A lone aspartate stands out among the lysines, arginines and hydrophobic side chains of a mostly helical site on small ribosomal subunit protein bS20. The binder is an antibody Fv, and its VH and VL chains are each numbered sequentially, not by an antibody scheme. All structures and binding effects here are computational predictions, with no experimental measurement behind them.

Target sequence: MANIKSQIKRIRTNERRRLRNQSVKSSLRTAIRGFREAVDAGDKDKASELLHATSRKLDKAASKGVIHPNQAANKKSALALALNKL

Starting antibody: VH: QVQLQQSGPRLVRPSQTLSLTCAISGDSIDKRWIYWSWIRQSPSRGLEWLGRTDTYPPWRNDYAVSVKSRITVNPDTSRNQFTLQLNSVTPEDTALYYCARAEWLKGSLFSEVFEYWGQGTLVTVSS VL: QSALTQPASVSGSPGQSITISCTGTSSDSRYDFEVNWYQQHPDKAPKVLLYEDTKRISGVSSRFSGSKSGNTASLTISGLQAEDQADYHCSSDGGDELGVFGGGTKLTVL

The predicted pose of the binder on its target:
């Protein structure tokens, strides 16, 4: 079992990681909502621009360990399909 | 208000196809950003998500690995309903089957929040 | 691939608070996940109470609250009432899968 100093450091490190992950996920929700709004408006150029930006955010989130790589791949595929049906 | 009404046979023989229907009222199966799912419940395995479909957008069916080789979920836009077909059933497929509706991104980024459920259909697989 | 572990049962007396846990058992616990909570009375379909770990569905009593620490999400029911006796299920994305449910927890109100 780790000593008390090591446990305190681990708790603080885990808290910082949790807050970062929440911020990254909030940014992803906002980006995906913007994409949905562009699709609902029929704005194919805007939706395409937002697809690319959101795809980069998904890939970055996966590389940071915030989300699983399969989650990023699955969401990018779903967004691309939605754009293609415009 | 959205309501989901299930129908279909309650007894199916082993090796046959289990087929259930979920009729939608108060909403359209074509509504954007909606997933339509089948979920089953048994005492030994609890709640199990089986698969989903949508008709607009995105179009794709996603199926649980455990049933992927045997399952089809089909929308029927003309009747405002969707179906479950599960092939080659065994007694282990005996369960209470539910249809359910979830909005894309309402809940988790990557898992759905099932706000509307059908009434449930107990399907027994037995000779 | 992750699974969600819940206690099989919990119990409490009217007026008390109880907590039901939901722990991810994925081999890769680095990935944060979000938990939804469902209540299911006998012979009825599940009813969603909370989503995104802590957010309450419209119309759900504020006696139901959620929290998350590490890979464990918790549902707390304060001011326990007889009608709270039910099965409670958590669900999440399971990391690399679209959706998984916990095994369920039977709450008995004594």
């Amino acid at each position: 079992m780790a000593n008390i100093k090591s446990q305190i450091k681990r708790i603080r490190t885990n808290e910082r990681r949790r807050l970062r992950n929440q911020s990254v996920k909030s940014s992803l929700r906002t980006a995906i909502r913007g994409f949905r709004e562009a699709v609902d408006a029929g704005d194919k150029d805007k939706a395409s621009e937002l697809l690319h930006a959101t795809s980069r955010k998904l890939d970055k989130a996966a590389s940071k360990g915030v989300i699983h790589p399969n989650q990023a791949a699955n969401k990018k595929s779903a967004l691309a399909l939605a754009l293609n049906k415009l | 208000q959205v309501q989901l009404q299930q129908s279909g046979p309650r007894l199916v023989r082993p090796s046959q196809t289990l087929s259930l229907t979920c009729a939608i009222s108060g909403d359209s199966i074509d509504k954007r950003w909606i997933y339509w799912s089948w979920i089953r419940q048994s005492p030994s395995r609890g709640l199990e998500w089986l698969g989903r479909t949508d008709t607009y957008p995105p179009w794709r069916n996603d199926y649980a690995v455990s049933v992927k080789s045997r399952i089809t979920v089909n929308p029927d836009t003309s009747r405002n309903q969707f179906t479950l077909q599960l092939n080659s059933v065994t007694p282990e497929d005996t369960a209470l089957y539910y249809c359910a509706r979830a909005e894309w991104l309402k809940g988790s980024l990557f898992s759905e929040v099932f706000e509307y459920w059908g009434q449930g259909t107990l399907v027994t697989v037995s000779s | 691939q992750s699974a969600l572990t819940q206690p099989a049962s919990v119990s409490g007396s009217p007026g008390q608070s109880i907590t039901i846990s939901c722990t991810g058992t994925s081999s890769d616990s680095r990935y944060d996940f979000e938990v939804n909570w469902y209540q299911q009375h006998p012979d009825k379909a599940p009813k969603v109470l909370l989503y995104e770990d802590t957010k309450r569905i419209s119309g759900v009593s504020s006696r139901f609250s959620g929290s998350k620490s590490g890979n464990t999400a918790s549902l707390t029911i304060s001011g326990l009432q007889a009608e709270d006796q039910a099965d409670y299920h958590c669900s999440s994305d399971g990391g690399d899968e679209l959706g998984v449910f916990g095994g369920g927890t039977k709450l008995t109100v004594l």

Problem: How does the starting antibody respond to VL F33Y with VL T54S?

Solution: The variant ranks higher and becomes the parent sequence, the best design so far, on which further mutations are made. In CDR-L1, phenylalanine only grazes target K25, whereas tyrosine packs against target Q71, a polar neighbor that may suit its hydroxyl. CDR-H3 also gains packing on target R36, L58 and K75. VL position 54 makes no lasting contact in either form, though its contribution cannot be separated.

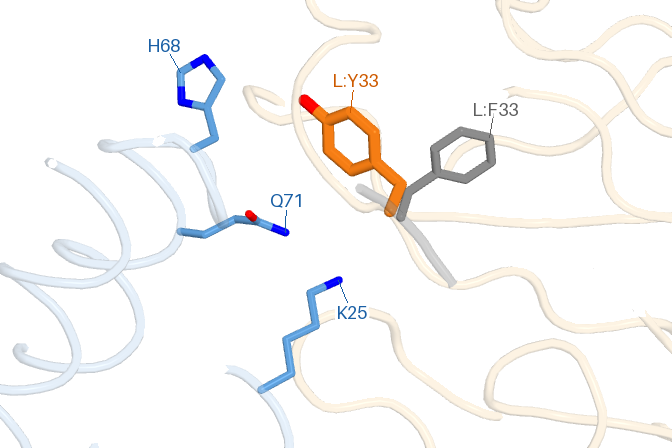
VL F33Y near target K25, H68 and Q71, with the old side chain gray, the new one orange and target residues blue. Dashes in these pictures mark polar contacts in a single prediction; the description keeps to bonds found in a majority of the models.

Problem: What comes of pairing VH R60H with VL S29A?

Solution: The pair is predicted to be advantageous and joins the parent sequence. In CDR-H2, histidine keeps the arginine's packing on target L81 but gives up its hydrogen bond to target S77. VL position 29 stays off the target. Shedding positive charge near a basic protein may help, but the contacts do not explain the gain.

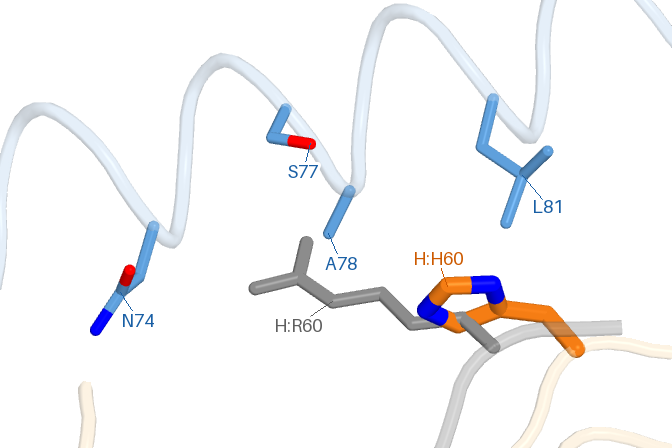
VH R60H with target N74, S77, A78 and L81.

Problem: Where does a variant with VH R32V and VH L109Y rank?

Solution: It ranks far lower and is dropped. Valine in CDR-H1 loses the arginine's salt bridge to target D40 and its packing on V39. In CDR-H3, leucine lies against target K25, L28 and R29 and makes a backbone hydrogen bond with K75, while tyrosine keeps only R29. The lost charge pair, a poorly fitting ring or both could be responsible.

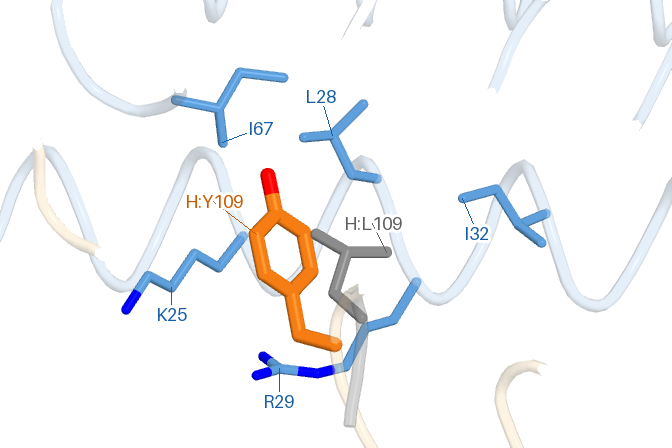
VH L109Y with target K25, L28, R29, I32 and I67.

Problem: What do VH D54Q and VH Y56D do in CDR-H2?

Solution: Together they are predicted to be strongly damaging, so the parent sequence stands. Both original residues hold target K85, the aspartate by a salt bridge and the tyrosine by packing and a backbone hydrogen bond. Neither replacement keeps a stable contact, and the antibody shifts. Moving the acid along the loop apparently fails to preserve the charge pair.

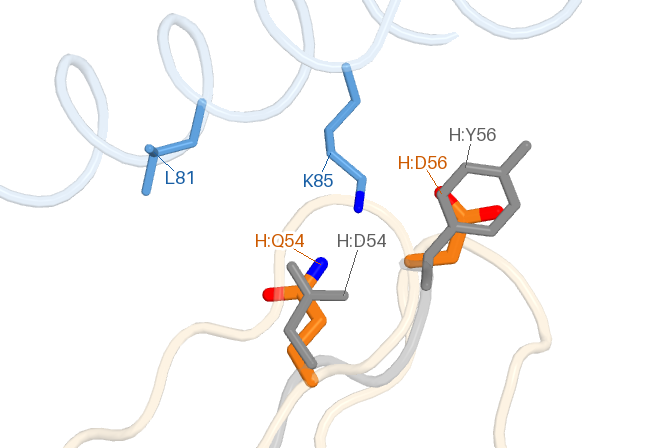
VH Y56D and D54Q with target L81 and K85.

Problem: Suppose VH W33D is combined with VH G107W. What follows?

Solution: The variant ranks much lower and is set aside. VH W33 spreads over target R36, V39, D40 and A82 and hydrogen-bonds to D40. The variant docks differently, with the aspartate just brushing target N74. The new CDR-H3 tryptophan rests on target F35, R36 and L79, where glycine only skimmed R29, but this does not appear to make up for the original arrangement.

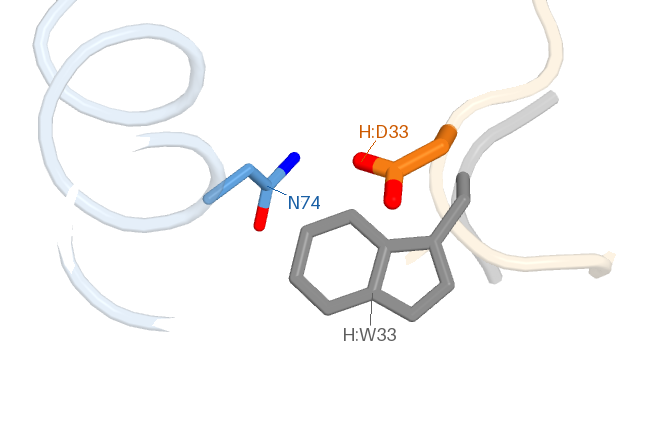
VH W33D with target N74, the old binder overlaid on the new pose.

Problem: How does VH P57K fare alongside VL Y33F?

Solution: The combination is predicted to be highly deleterious and is not kept. The proline's light touch on target K85 disappears, as does the tyrosine's on target H68 and Q71. The pose moves, and VH Y56 and P58 stop packing on target K85. Proline may help shape CDR-H2, although either mutation could contribute.

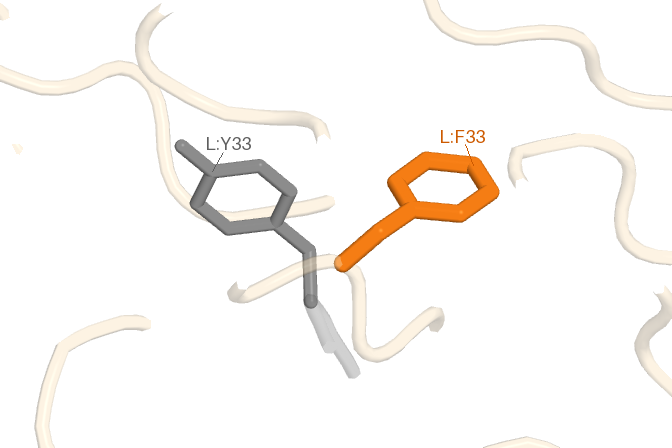
VL Y33F, with the old binder overlaid on the new pose and no target residue near enough to draw.

Problem: What is the effect of VH F110Q alone?

Solution: It is predicted to be neutral, and the parent sequence retains phenylalanine. That CDR-H3 ring contacts target L58, I67, Q71 and K75. Glutamine keeps I67 and Q71 and adds a hydrogen bond to Q71, which plausibly offsets the lost packing.

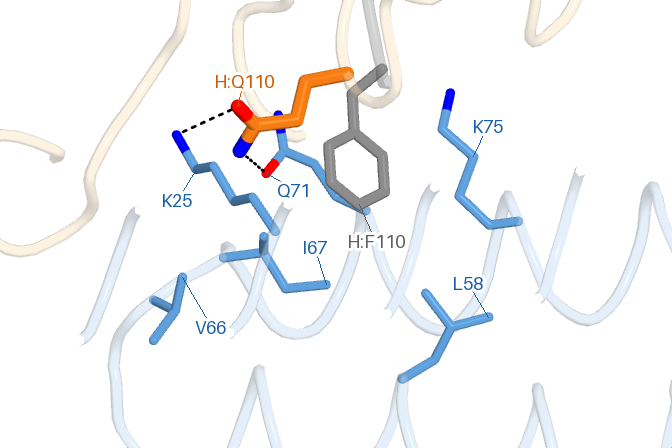
VH F110Q with target K25, L58, V66, I67, Q71 and K75.

Problem: What happens when VH Y56R and VH E103R are made together?

Solution: The variant falls far below the parent sequence and is discarded. The tyrosine's hold on target K85 is gone, along with the CDR-H3 glutamate's salt bridge to target R36. In a different pose, VH R56 hydrogen-bonds to the backbone of target G65, and VH R103 finds no steady partner. Added positive charge probably suits this basic surface poorly.

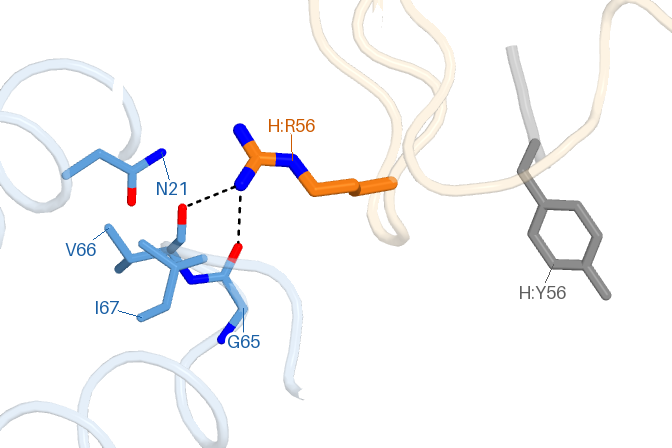
VH Y56R with target N21, G65, V66 and I67, the old binder overlaid on the new pose.

Problem: How does VH W104L, in CDR-H3, compare with the parent sequence?

Solution: This mutation is predicted to be severely damaging, so tryptophan stays. Leucine preserves the backbone hydrogen bond with target R36 but loses the packing on I32, A78 and L79. Hydrophobic character alone seems insufficient, as the broad indole spans a patch between helices that leucine does not cover.

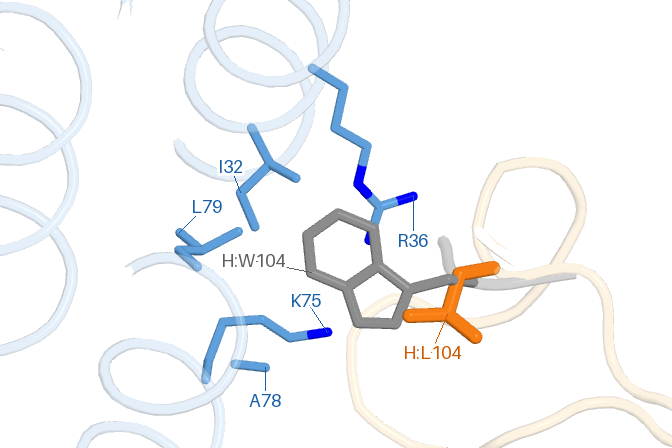
VH W104L with target I32, R36, K75, A78 and L79.

Problem: What results from VH W33R plus VH P57N?

Solution: The variant ranks far lower and is not carried forward. No reliable docking emerges, so the new contacts are unknown. Replacing the tryptophan that covers target R36, V39, D40 and A82 is a plausible cause, but the proline beside target K85 is lost too.

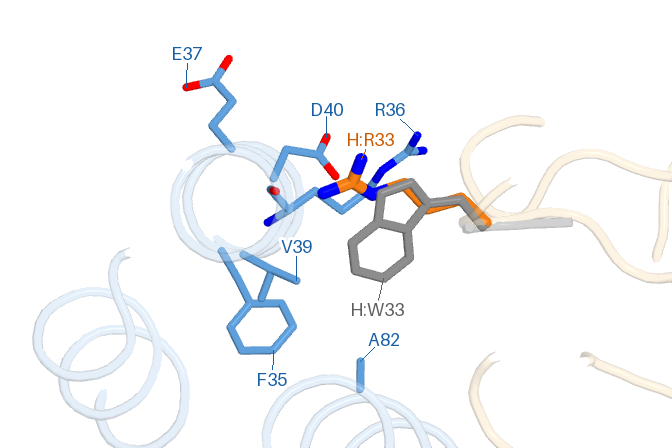
VH W33R with target F35, R36, E37, V39, D40 and A82, the variant overlaid on the earlier design's pose.

Problem: How do VH H60R and VL Y33F affect the ranking?

Solution: These reversions rank lower, leaving the parent sequence unchanged. Arginine still packs on target L81 and regains its hydrogen bond to S77, so an extra bond is no guarantee of progress. Phenylalanine trades faint contact with target H68 and Q71 for faint contact with K25, and VL D32 loses its backbone pairing with target V66. Neither mutation can be singled out.

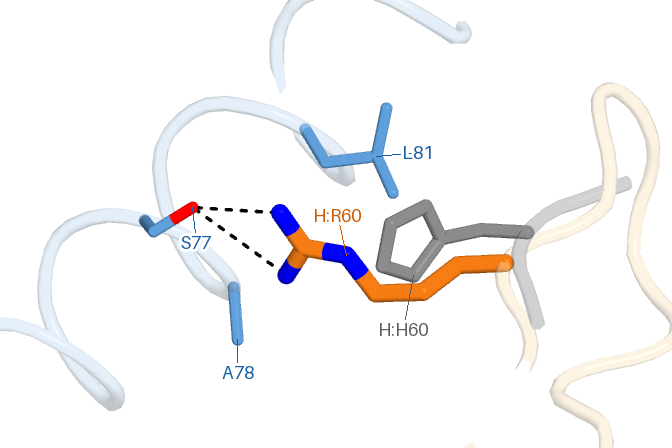
VH H60R with target S77, A78 and L81.

Problem: What does VH P58Y do in CDR-H2?

Solution: A strongly deleterious effect is predicted, and proline remains. Tyrosine packs on target L81 as well as K85, but the backbone hydrogen bonds from VH positions 56 and 58 to K85 vanish, as does the VH D54 salt bridge. The rigid proline likely arranges the loop around that lysine.

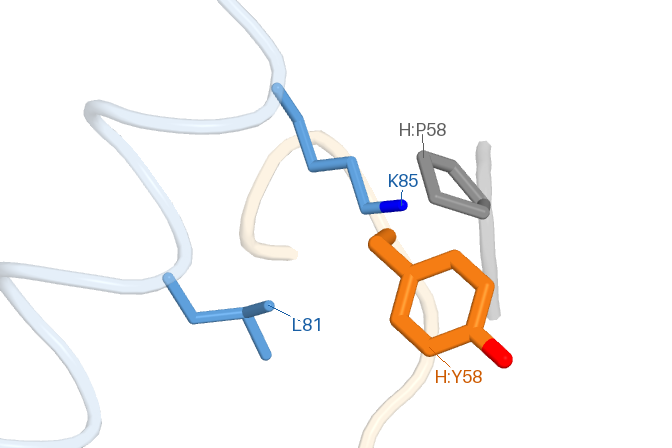
VH P58Y with target L81 and K85.

Problem: How does the design respond to VL D93Y in CDR-L3?

Solution: The mutation is predicted to be beneficial and enters the parent sequence. Aspartate packs on target Q71 and hydrogen-bonds to it, while tyrosine keeps the packing and bonds to target N74 instead. Its longer reach and polar tip seem to suit these amides. Elsewhere, VH F110 gains contact with target L28, and VL E34 loses its salt bridge to target R29.

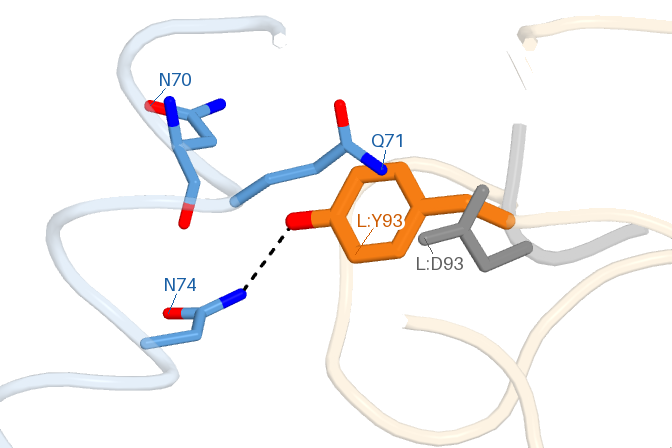
VL D93Y with target N70, Q71 and N74.

Problem: Where do VL Y33F and VL Y93D together leave the design?

Solution: It ranks lower, so both tyrosines are retained. Phenylalanine loses the packing on target H68 and Q71, and aspartate scarcely reaches Q71 and lacks the bond to N74. VH F110 also releases target L28. Undoing VL D93Y could account for the drop, leaving the share of VL Y33F uncertain.

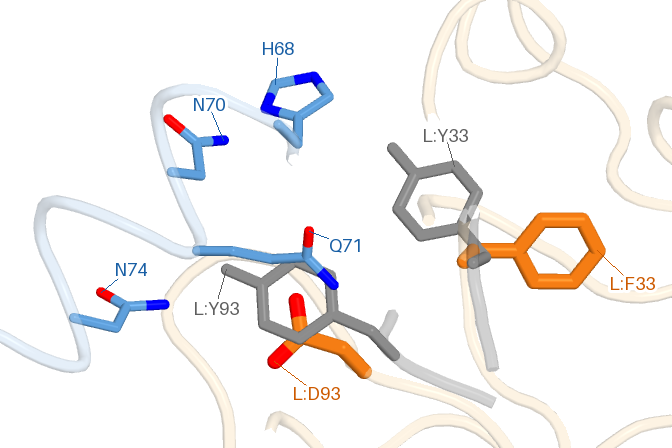
VL Y93D and Y33F with target H68, N70, Q71 and N74.

Problem: What follows from VH L105P in CDR-H3?

Solution: Proline is predicted to be tolerated, ranking about level, and the parent sequence keeps leucine. Packing on target I32 and R36 fades to a light touch, and a backbone hydrogen bond with R29 is lost. New contacts may compensate, including a VL E34 salt bridge to target R29 and a VL R30 backbone hydrogen bond with target R17.

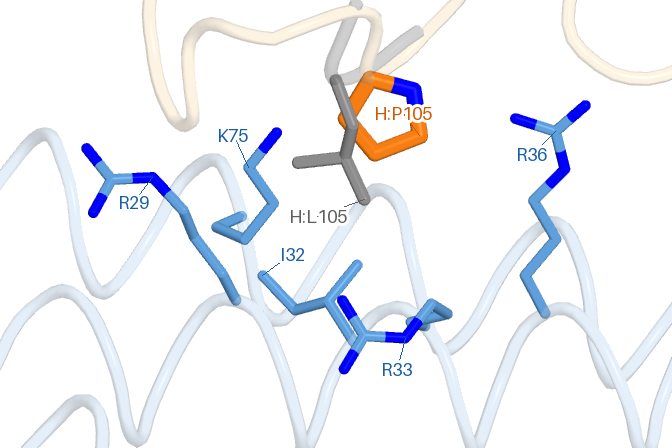
VH L105P with target R29, I32, R33, R36 and K75.

The best design overall carries VH R60H and VL S29A, F33Y, T54S and D93Y. It ranks far higher than the starting antibody, and its interface is predicted with confidence.

Final antibody: VH: QVQLQQSGPRLVRPSQTLSLTCAISGDSIDKRWIYWSWIRQSPSRGLEWLGRTDTYPPWHNDYAVSVKSRITVNPDTSRNQFTLQLNSVTPEDTALYYCARAEWLKGSLFSEVFEYWGQGTLVTVSS VL: QSALTQPASVSGSPGQSITISCTGTSSDARYDYEVNWYQQHPDKAPKVLLYEDSKRISGVSSRFSGSKSGNTASLTISGLQAEDQADYHCSSYGGDELGVFGGGTKLTVL

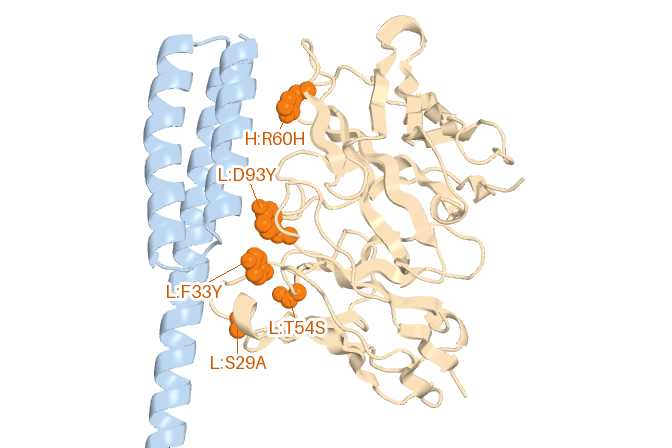
The whole final complex, with the target pale blue, the binder pale orange and side chains that differ from the start as orange spheres.

Against this target, the predictions favor broad aromatic side chains on the helices. The clearest case is VH W104 over target A78 and L79, while paired mutations also point to VH W33 over target R36, V39, D40 and A82. Near target H68, Q71 and N74, they favor tyrosine at VL 93 and probably at VL 33. Elsewhere, the preferred design sets VH L109 against target K25, L28 and R29, and VH H60 against target L81.

Complementary charges surround this modelled packing: VH D54 meets target K85, VL D32 and E34 meet target K25, VL E52 meets target R29, and VH R32 meets the site's lone acid, D40. VH Y56 and P58 complete the hold on target K85. There is some latitude for proline at VH 105 and glutamine at VH 110. The predictions argue against shrinking the tryptophans, adding positive charge beside target R36 or K85, and gaining packing at the expense of the CDR-H2 bonds to that lysine.